Side-chain swaps in a minibinder against a tetratricopeptide repeat protein

The starting design was a 90-residue minibinder, modelled with its first two helices lying against a largely helical surface of its target, a tetratricopeptide repeat family protein from an uncultured Gammaproteobacteria bacterium. All structures and binding changes described here were computed, and none was measured.

Target sequence, possibly a single domain of the protein: MLKADKNNCRIAASLIGNFYLHGKYGVKKDVNETIYWHRKAFFENEDIDAGLDLAIFYKNLAIKNKDNALHKKSIEVYQKMPPSTIISLLLH

Starting binder sequence: MSFRGRLQLGLNILENVSQVIEDGDDTPENVSFFRKVLPAVVQLLGSSRSERARRFSARGARVLGDPDTSLEEAMRLASEAIDIIREILA

Predicted complex (target, then binder):
Amino acid sequence: MLKADKNNCRIAASLIGNFYLHGKYGVKKDVNETIYWHRKAFFENEDIDAGLDLAIFYKNLAIKNKDNALHKKSIEVYQKMPPSTIISLLLH
Amino acid sequence: MSFRGRLQLGLNILENVSQVIEDGDDTPENVSFFRKVLPAVVQLLGSSRSERARRFSARGARVLGDPDTSLEEAMRLASEAIDIIREILA
Repeated sequence: MLKADKNNCRIAASLIGNFYLHGKYGVKKDVNETIYWHRKAFFENEDIDAGLDLAIFYKNLAIKNKDNALHKKSIEVYQKMPPSTIISLLLH
Repeated sequence: MSFRGRLQLGLNILENVSQVIEDGDDTPENVSFFRKVLPAVVQLLGSSRSERARRFSARGARVLGDPDTSLEEAMRLASEAIDIIREILA
């Protein structure tokens, strides 16, 4: 199990989140760890790609669990991005 | 990002915000975000190889260019955009 990142982490938070998202490198898929690391990457490190992944993850989880609060969390992630970022990603 | 990647992003956003608004959480922030993103997705579909998507894009652009377009009509456009994107990505 890849746990080295807790003490001497040189791996970006988004990479760790992806390990838990996909169950790679000895870790089991874990919803809470996925959310934690992607949120850390987006909100603390301004990792836009981690934000996009987090929004998709919230949406998929909202559908799976029939949980409207998770739909709202997904929208909130998009809304925390610079306003022009979403439009630019779509059209450019 | 590839054209298909941009369609997937648009789909994810429209599905999310449409669901939240339909469930009654039509706050000014959510509606404003929806009204900014929907025209971009409509425009994106104009670049599709799909004739259905291009015709929808032209019609959607005309509808959304009208300042009197209601939220209800915009939501119907979003639903149609979602259906078209799902067809393209299937």

Along the binder's first helix, Arg6 and Leu9 rested on target Leu89 and Leu90, and Ile13 met Tyr78 and Ile86. Binder Asn12, Glu15 and Asn16 gathered around target Lys59, while Asn16, Val17, Gln19 and Val20 covered the target helix between His71 and Ile75. In the following loop, Asp25 formed a salt bridge with target Lys72. The second helix brought Glu29 and Asn30 to target Gln79, Phe33 to Ile75, Tyr78 and Gln79, and Ala40 and Gln43 to the patch formed by Ile87 and Leu91.

1. The swap Q19L replaced a first-helix glutamine that lay against target His71. The mutant was predicted to bind better than the start and became the running best. Leu19 kept the same partner, so the gain may have come from covering the histidine ring with a nonpolar side chain, which is less costly to remove from water than an amide.

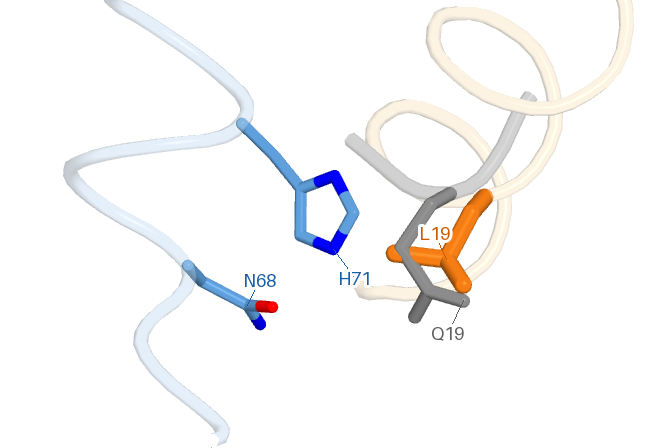
The Q19L swap, with the old side chain in gray, the new one in orange, and target Asn68 and His71 in blue. Throughout, dashed lines are the polar contacts of just the one model drawn; a bond that most other predictions lack is treated as absent in the text.

2. V17D put a carboxylate in place of a first-helix valine that touched target Ile75. It was predicted to be tolerated, without benefit, and was not kept. Asp17 still met Ile75, and binder Leu44 gained contact with target Leu90, but Phe33 left Ile75 and the Glu29 backbone lost its hydrogen bond to target Gln79. A charge beside an isoleucine is usually costly, so this position may have been partly exposed to water.

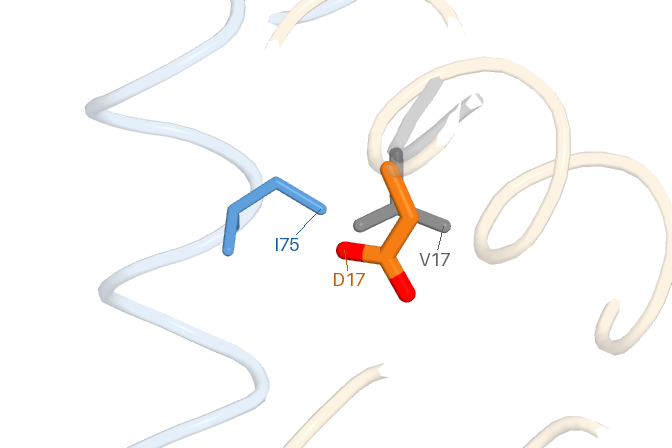
The V17D swap beside target Ile75.

3. E15K/V17L altered two first-helix residues: Glu15, which formed a salt bridge with target Lys59, and Val17, the neighbor of target Ile75. The pair gave a predicted gain and joined Q19L in the running best. Lys15 had no lasting partner on the target, whereas Leu17 stayed on Ile75. Binder Val20 lost touch with Ile75, and hydrogen bonds disappeared between Arg6 and the target Leu91 backbone and between the Glu29 backbone and target Gln79. The larger leucine may have covered Ile75 better, although this mutant alone could not separate the two swaps.

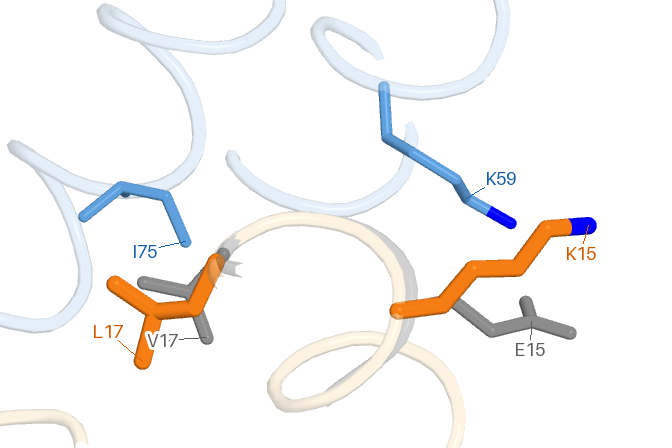
The E15K/V17L swaps with target Lys59 and Ile75.

4. N16D changed a first-helix asparagine that hydrogen-bonded to target Ser74 and His71, including the histidine's backbone, and lay against His71 and Ile75. This mutant scored below the running best and was dropped. Asp16 touched Lys59, His71 and Ile75 and still hydrogen-bonded to His71, while binder Asn12 gained packing against Lys59. The bonds to Ser74 and the backbone were gone, however. A plausible cause of the loss was the partial burial of a charge where a neutral hydrogen-bond donor had been.

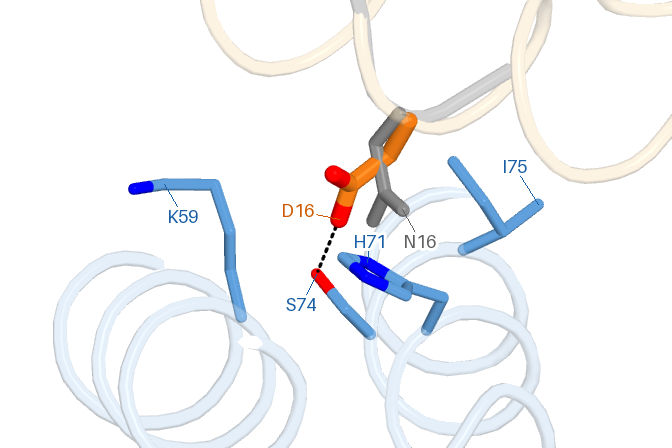
The N16D swap among target Lys59, His71, Ser74 and Ile75.

5. R6L removed an arginine early in the first helix that lay along target Leu90 and His92 and hydrogen-bonded to the His92 backbone. The result was a large predicted loss, and Arg6 was retained. Leu6 could not be placed reliably against the target, leaving no new contacts to interpret. Arginine offers both a long aliphatic stem and a polar tip, and a purely hydrophobic group was apparently no substitute.

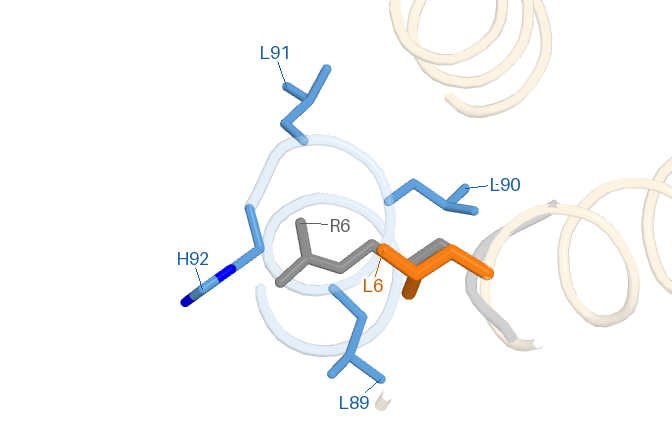
The R6L swap near target Leu89, Leu90, Leu91 and His92.

6. L44V shortened a second-helix leucine that only grazed target Leu90 and Leu91. Predicted binding was essentially unchanged, and the running best stood. Val44 was just as marginal, although binder Arg6 gained a hydrogen bond to the Leu90 backbone. Position 44 probably buried too little surface for its size to matter.

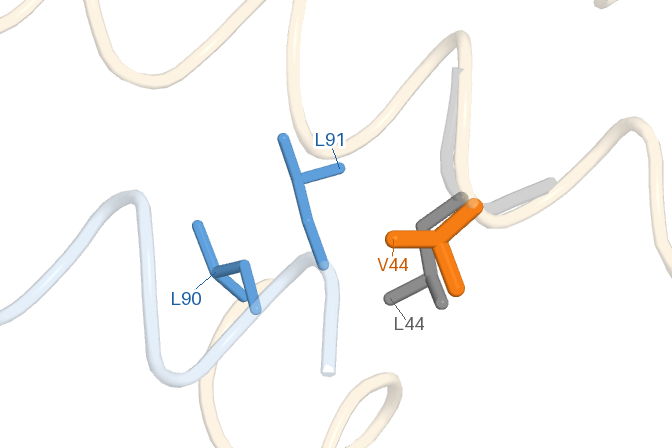
The L44V swap with target Leu90 and Leu91.

7. D23V/L44I combined another swap at that marginal leucine with the removal of Asp23, a first-helix residue hydrogen-bonded to target Asn68. The mutant scored about level with the running best and was set aside. Val23 scarcely reached Asn68, while Ile44 settled against target Leu90. Hydrogen bonds appeared from binder Arg6 to the Leu90 backbone and from the Glu29 backbone to target Gln79, but Ala40 lost contact with target Ile87. Either the changes offset one another or neither swap mattered much.

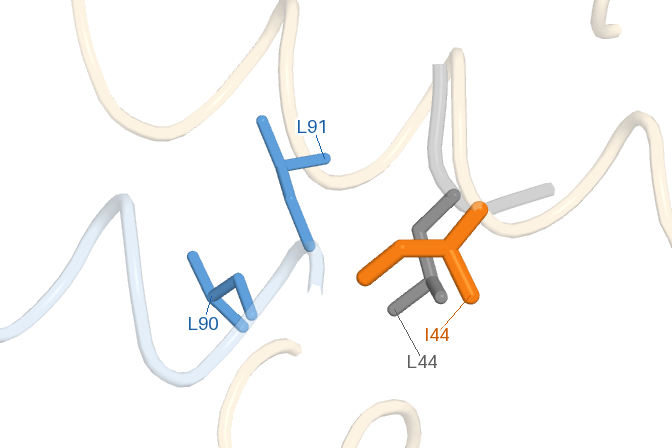
The L44I swap of D23V/L44I, with target Leu90 and Leu91.

8. V20L/E29H enlarged Val20, which sat against target His71 and Lys72, and put a ring in place of Glu29, the second-helix residue resting on target Gln79. The combination was computed to be strongly unfavorable, and neither swap was kept. Leu20 retained its partners and added Ile75, His29 remained on Gln79, and binder Arg6 gained a hydrogen bond to the target Leu91 backbone. These contacts did not explain the loss, which could not be assigned to either swap.

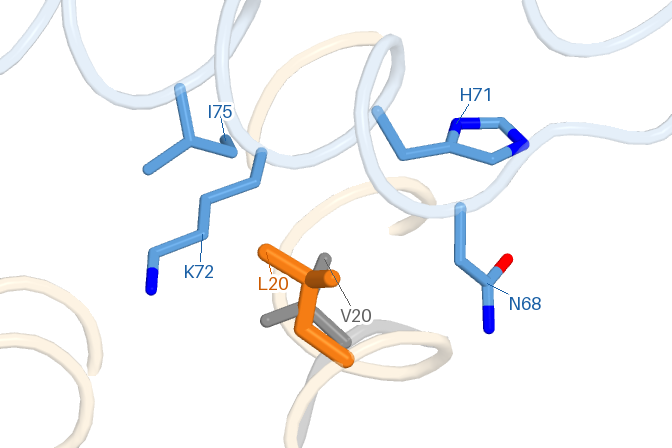
The V20L swap of V20L/E29H, with target Asn68, His71, Lys72 and Ile75.

9. R6L/K36E took the arginine away from target Leu90 and His92 and reversed the charge of Lys36, a second-helix residue in faint contact with target Ile87. It scored far below the running best and was discarded. Leu6 merely brushed Leu89 and Leu90, Glu36 remained peripheral, and binder Leu19 came away from target His71. Since R6L alone had produced a large predicted loss, there was no need to blame K36E.

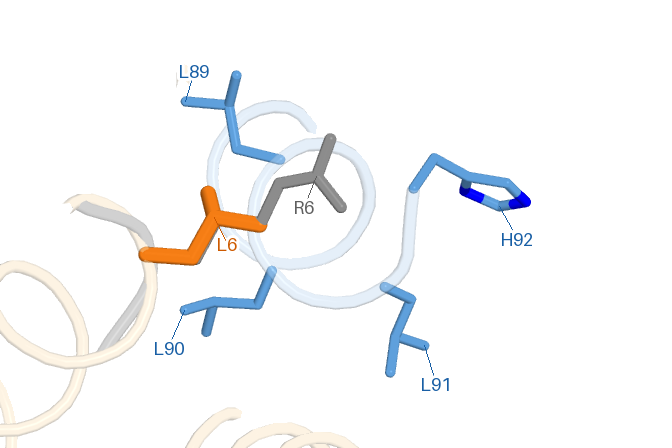
The R6L swap of R6L/K36E, with target Leu89 through His92.

10. R6Y introduced an aromatic side chain where arginine had touched target Leu90 and His92 and bonded to the latter's backbone. The swap was predicted to be severely damaging and was not adopted. Tyr6 lay against Leu89 and His92 but made no backbone hydrogen bond. Bulk alone therefore seemed insufficient, pointing to the arginine's charge, flexibility or hydrogen bonding as the missing ingredient.

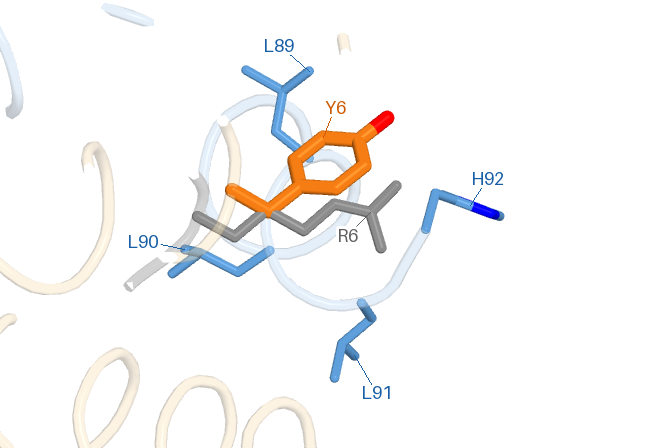
The R6Y swap alongside target Leu89, Leu90, Leu91 and His92.

11. R6T/L19S placed small hydroxyl side chains toward both ends of the first helix, replacing the arginine on target Leu90 and His92 and the leucine on target His71. A large predicted loss followed, leaving the running best in place. Neither new residue could be positioned with confidence. The result agreed with the other Arg6 replacements, but the share due to L19S remained unknown.

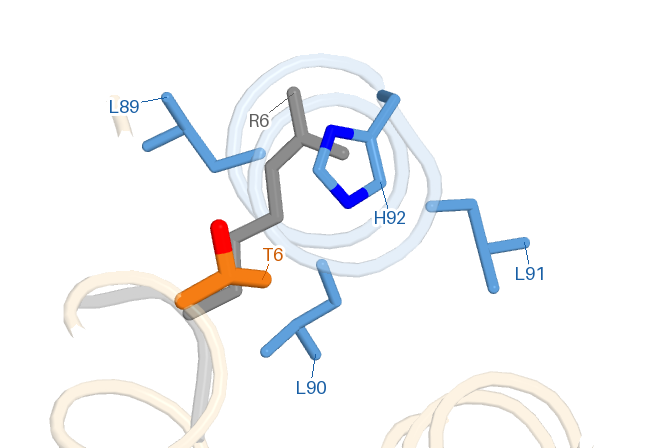
The R6T swap of R6T/L19S, with target Leu89 through His92.

12. N16S/L17V shortened the asparagine bonded to target His71 and Ser74 and returned the leucine on target Ile75 to the original valine. The pair was computed to be neutral and was not carried forward. Ser16 hydrogen-bonded to His71 and touched both His71 and Ile75, and Val17 also met Ile75. Binder Asn12 and Phe33 gained packing against target Lys59 and Ile75, respectively. The swaps could have been individually harmless or opposite in effect.

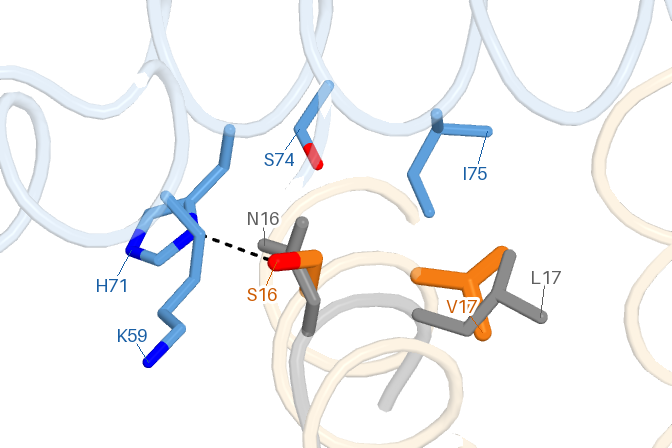
The N16S/L17V swaps with target Lys59, His71, Ser74 and Ile75.

13. E29Y exchanged the glutamate resting on target Gln79 for tyrosine. This mutant was predicted to bind far worse and was rejected. Tyr29 still touched Gln79, while binder Asn16 lost its hydrogen bond to the target His71 backbone. A rigid ring may have disturbed the seating of the binder, as might also have happened with E29H, but the contacts offered little explanation for so large an effect.

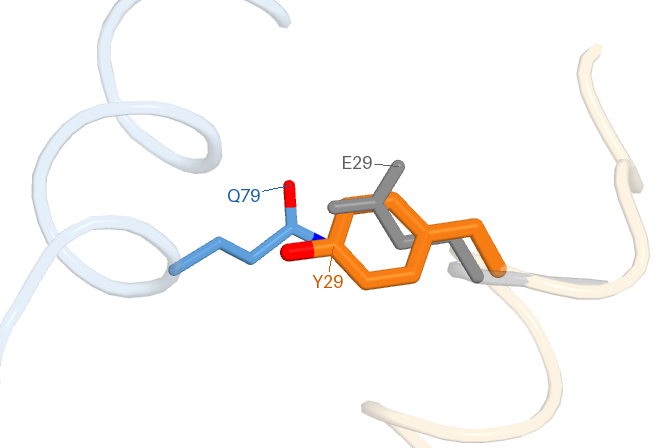
The E29Y swap beside target Gln79.

14. E29M replaced the same glutamate, again at its contact with target Gln79, with methionine. The swap was predicted to be tolerated but brought no advantage, so Glu29 stayed. Met29 preserved the contact, and nothing shifted elsewhere. The negative charge thus appeared dispensable, and the flexible, unbranched stem shared by glutamate and methionine may have been what suited the site.

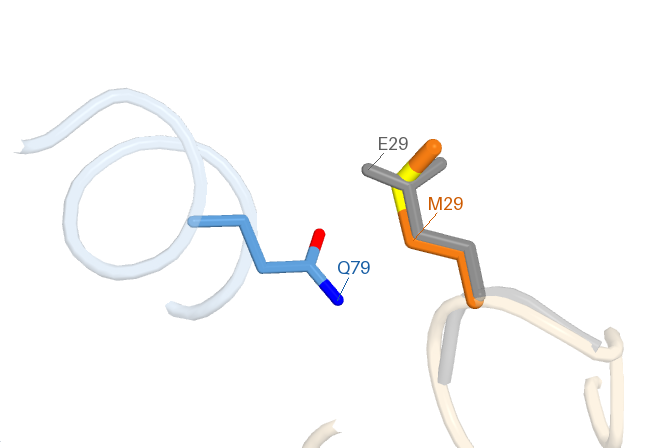
The E29M swap beside target Gln79.

15. N16S, this time with Leu17 retained, replaced the asparagine that bonded to target His71 and Ser74 and touched Ile75. It scored above the running best and took its place. Ser16 gave up the bonds to Ser74 and the His71 backbone but kept a hydrogen bond to His71 and its packing against His71 and Ile75, while binder Phe33 regained Ile75. The smaller neutral residue may have let the helices fit more closely. Because mutant 12 differed only in having Val17, the comparison also favored leucine at position 17, at least alongside Ser16.

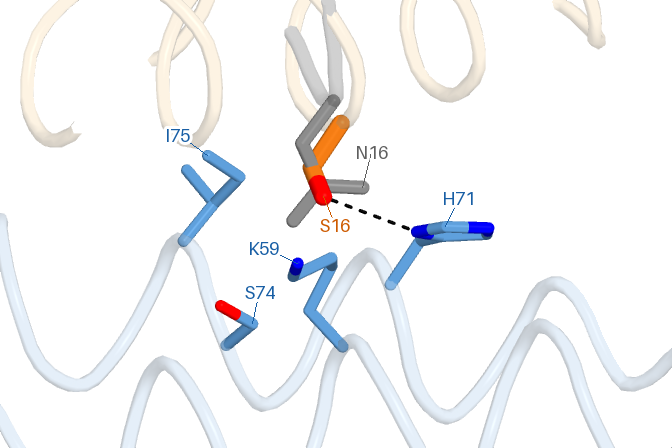
The N16S swap among target Lys59, His71, Ser74 and Ile75.

16. V20E put a carboxylate where valine had lain against target His71 and Lys72. The change was computed to be highly unfavorable, and Val20 was kept. Glu20 touched Lys72 and Ile75 without forming a salt bridge. Binder Ser16 lost its hold on His71 and Asn12 its hydrogen bond to target Lys59, while Lys36 and Val37 picked up target Pro83 and Ile86. The longer, charged side chain probably displaced the first helix, at a cost that the new second-helix contacts did not repay.

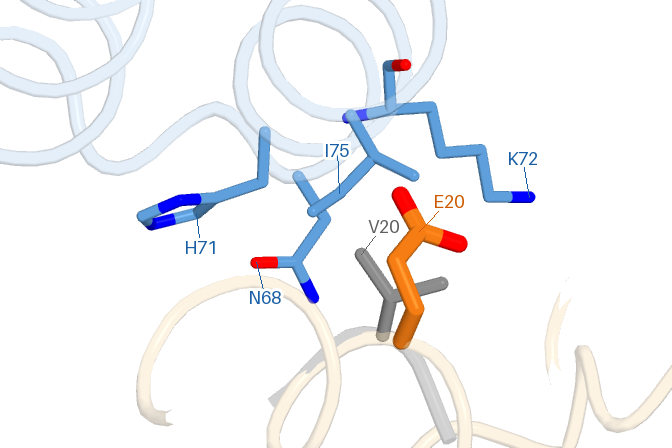
The V20E swap with target Asn68, His71, Lys72 and Ile75.

The best design overall was mutant 15, which carried E15K/N16S/V17L/Q19L. It was predicted to bind far better than the starting design, and its interface was modelled with confidence.

Final binder sequence: MSFRGRLQLGLNILKSLSLVIEDGDDTPENVSFFRKVLPAVVQLLGSSRSERARRFSARGARVLGDPDTSLEEAMRLASEAIDIIREILA

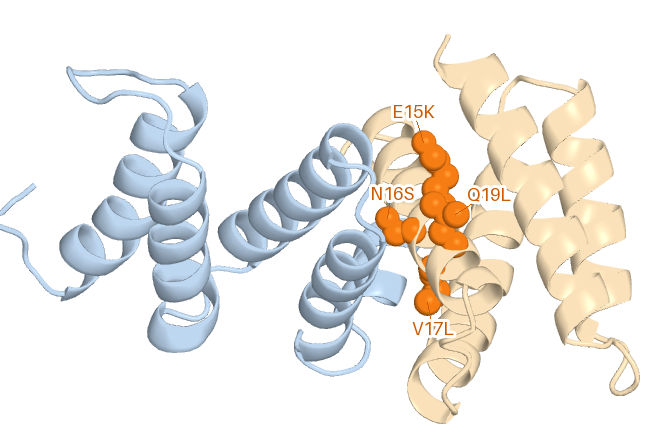
The whole final complex, with the target in pale blue, the binder in pale orange, and the side chains changed by E15K/N16S/V17L/Q19L as orange spheres.

Taken together, the predictions favored a binder that covered two neighboring regions of the target. At the hydrophobic stretch from Ile86 to Leu91, binder Leu9, Ile13, Phe33, Ala40 and Val41 supplied nonpolar contacts, with Arg6 alongside. At the target helix from His71 to Gln79, the preferred set was a small neutral serine at binder position 16, leucines at 17 and 19, and a compact valine at 20. Binder Asn12, Asp25 and Asn30 added polar links to target Lys59, Lys72 and Gln79. These links, like the nonpolar residues on the first region, were never tested by a swap.

The predictions left some freedom at position 44, accepted methionine at 29 and even aspartate at 17, and did not require the salt bridge from position 15. They argued against a negative charge at 16 or 20, against tyrosine and possibly other rings at 29, and most consistently against replacing Arg6, since every mutant lacking it suffered a large predicted loss.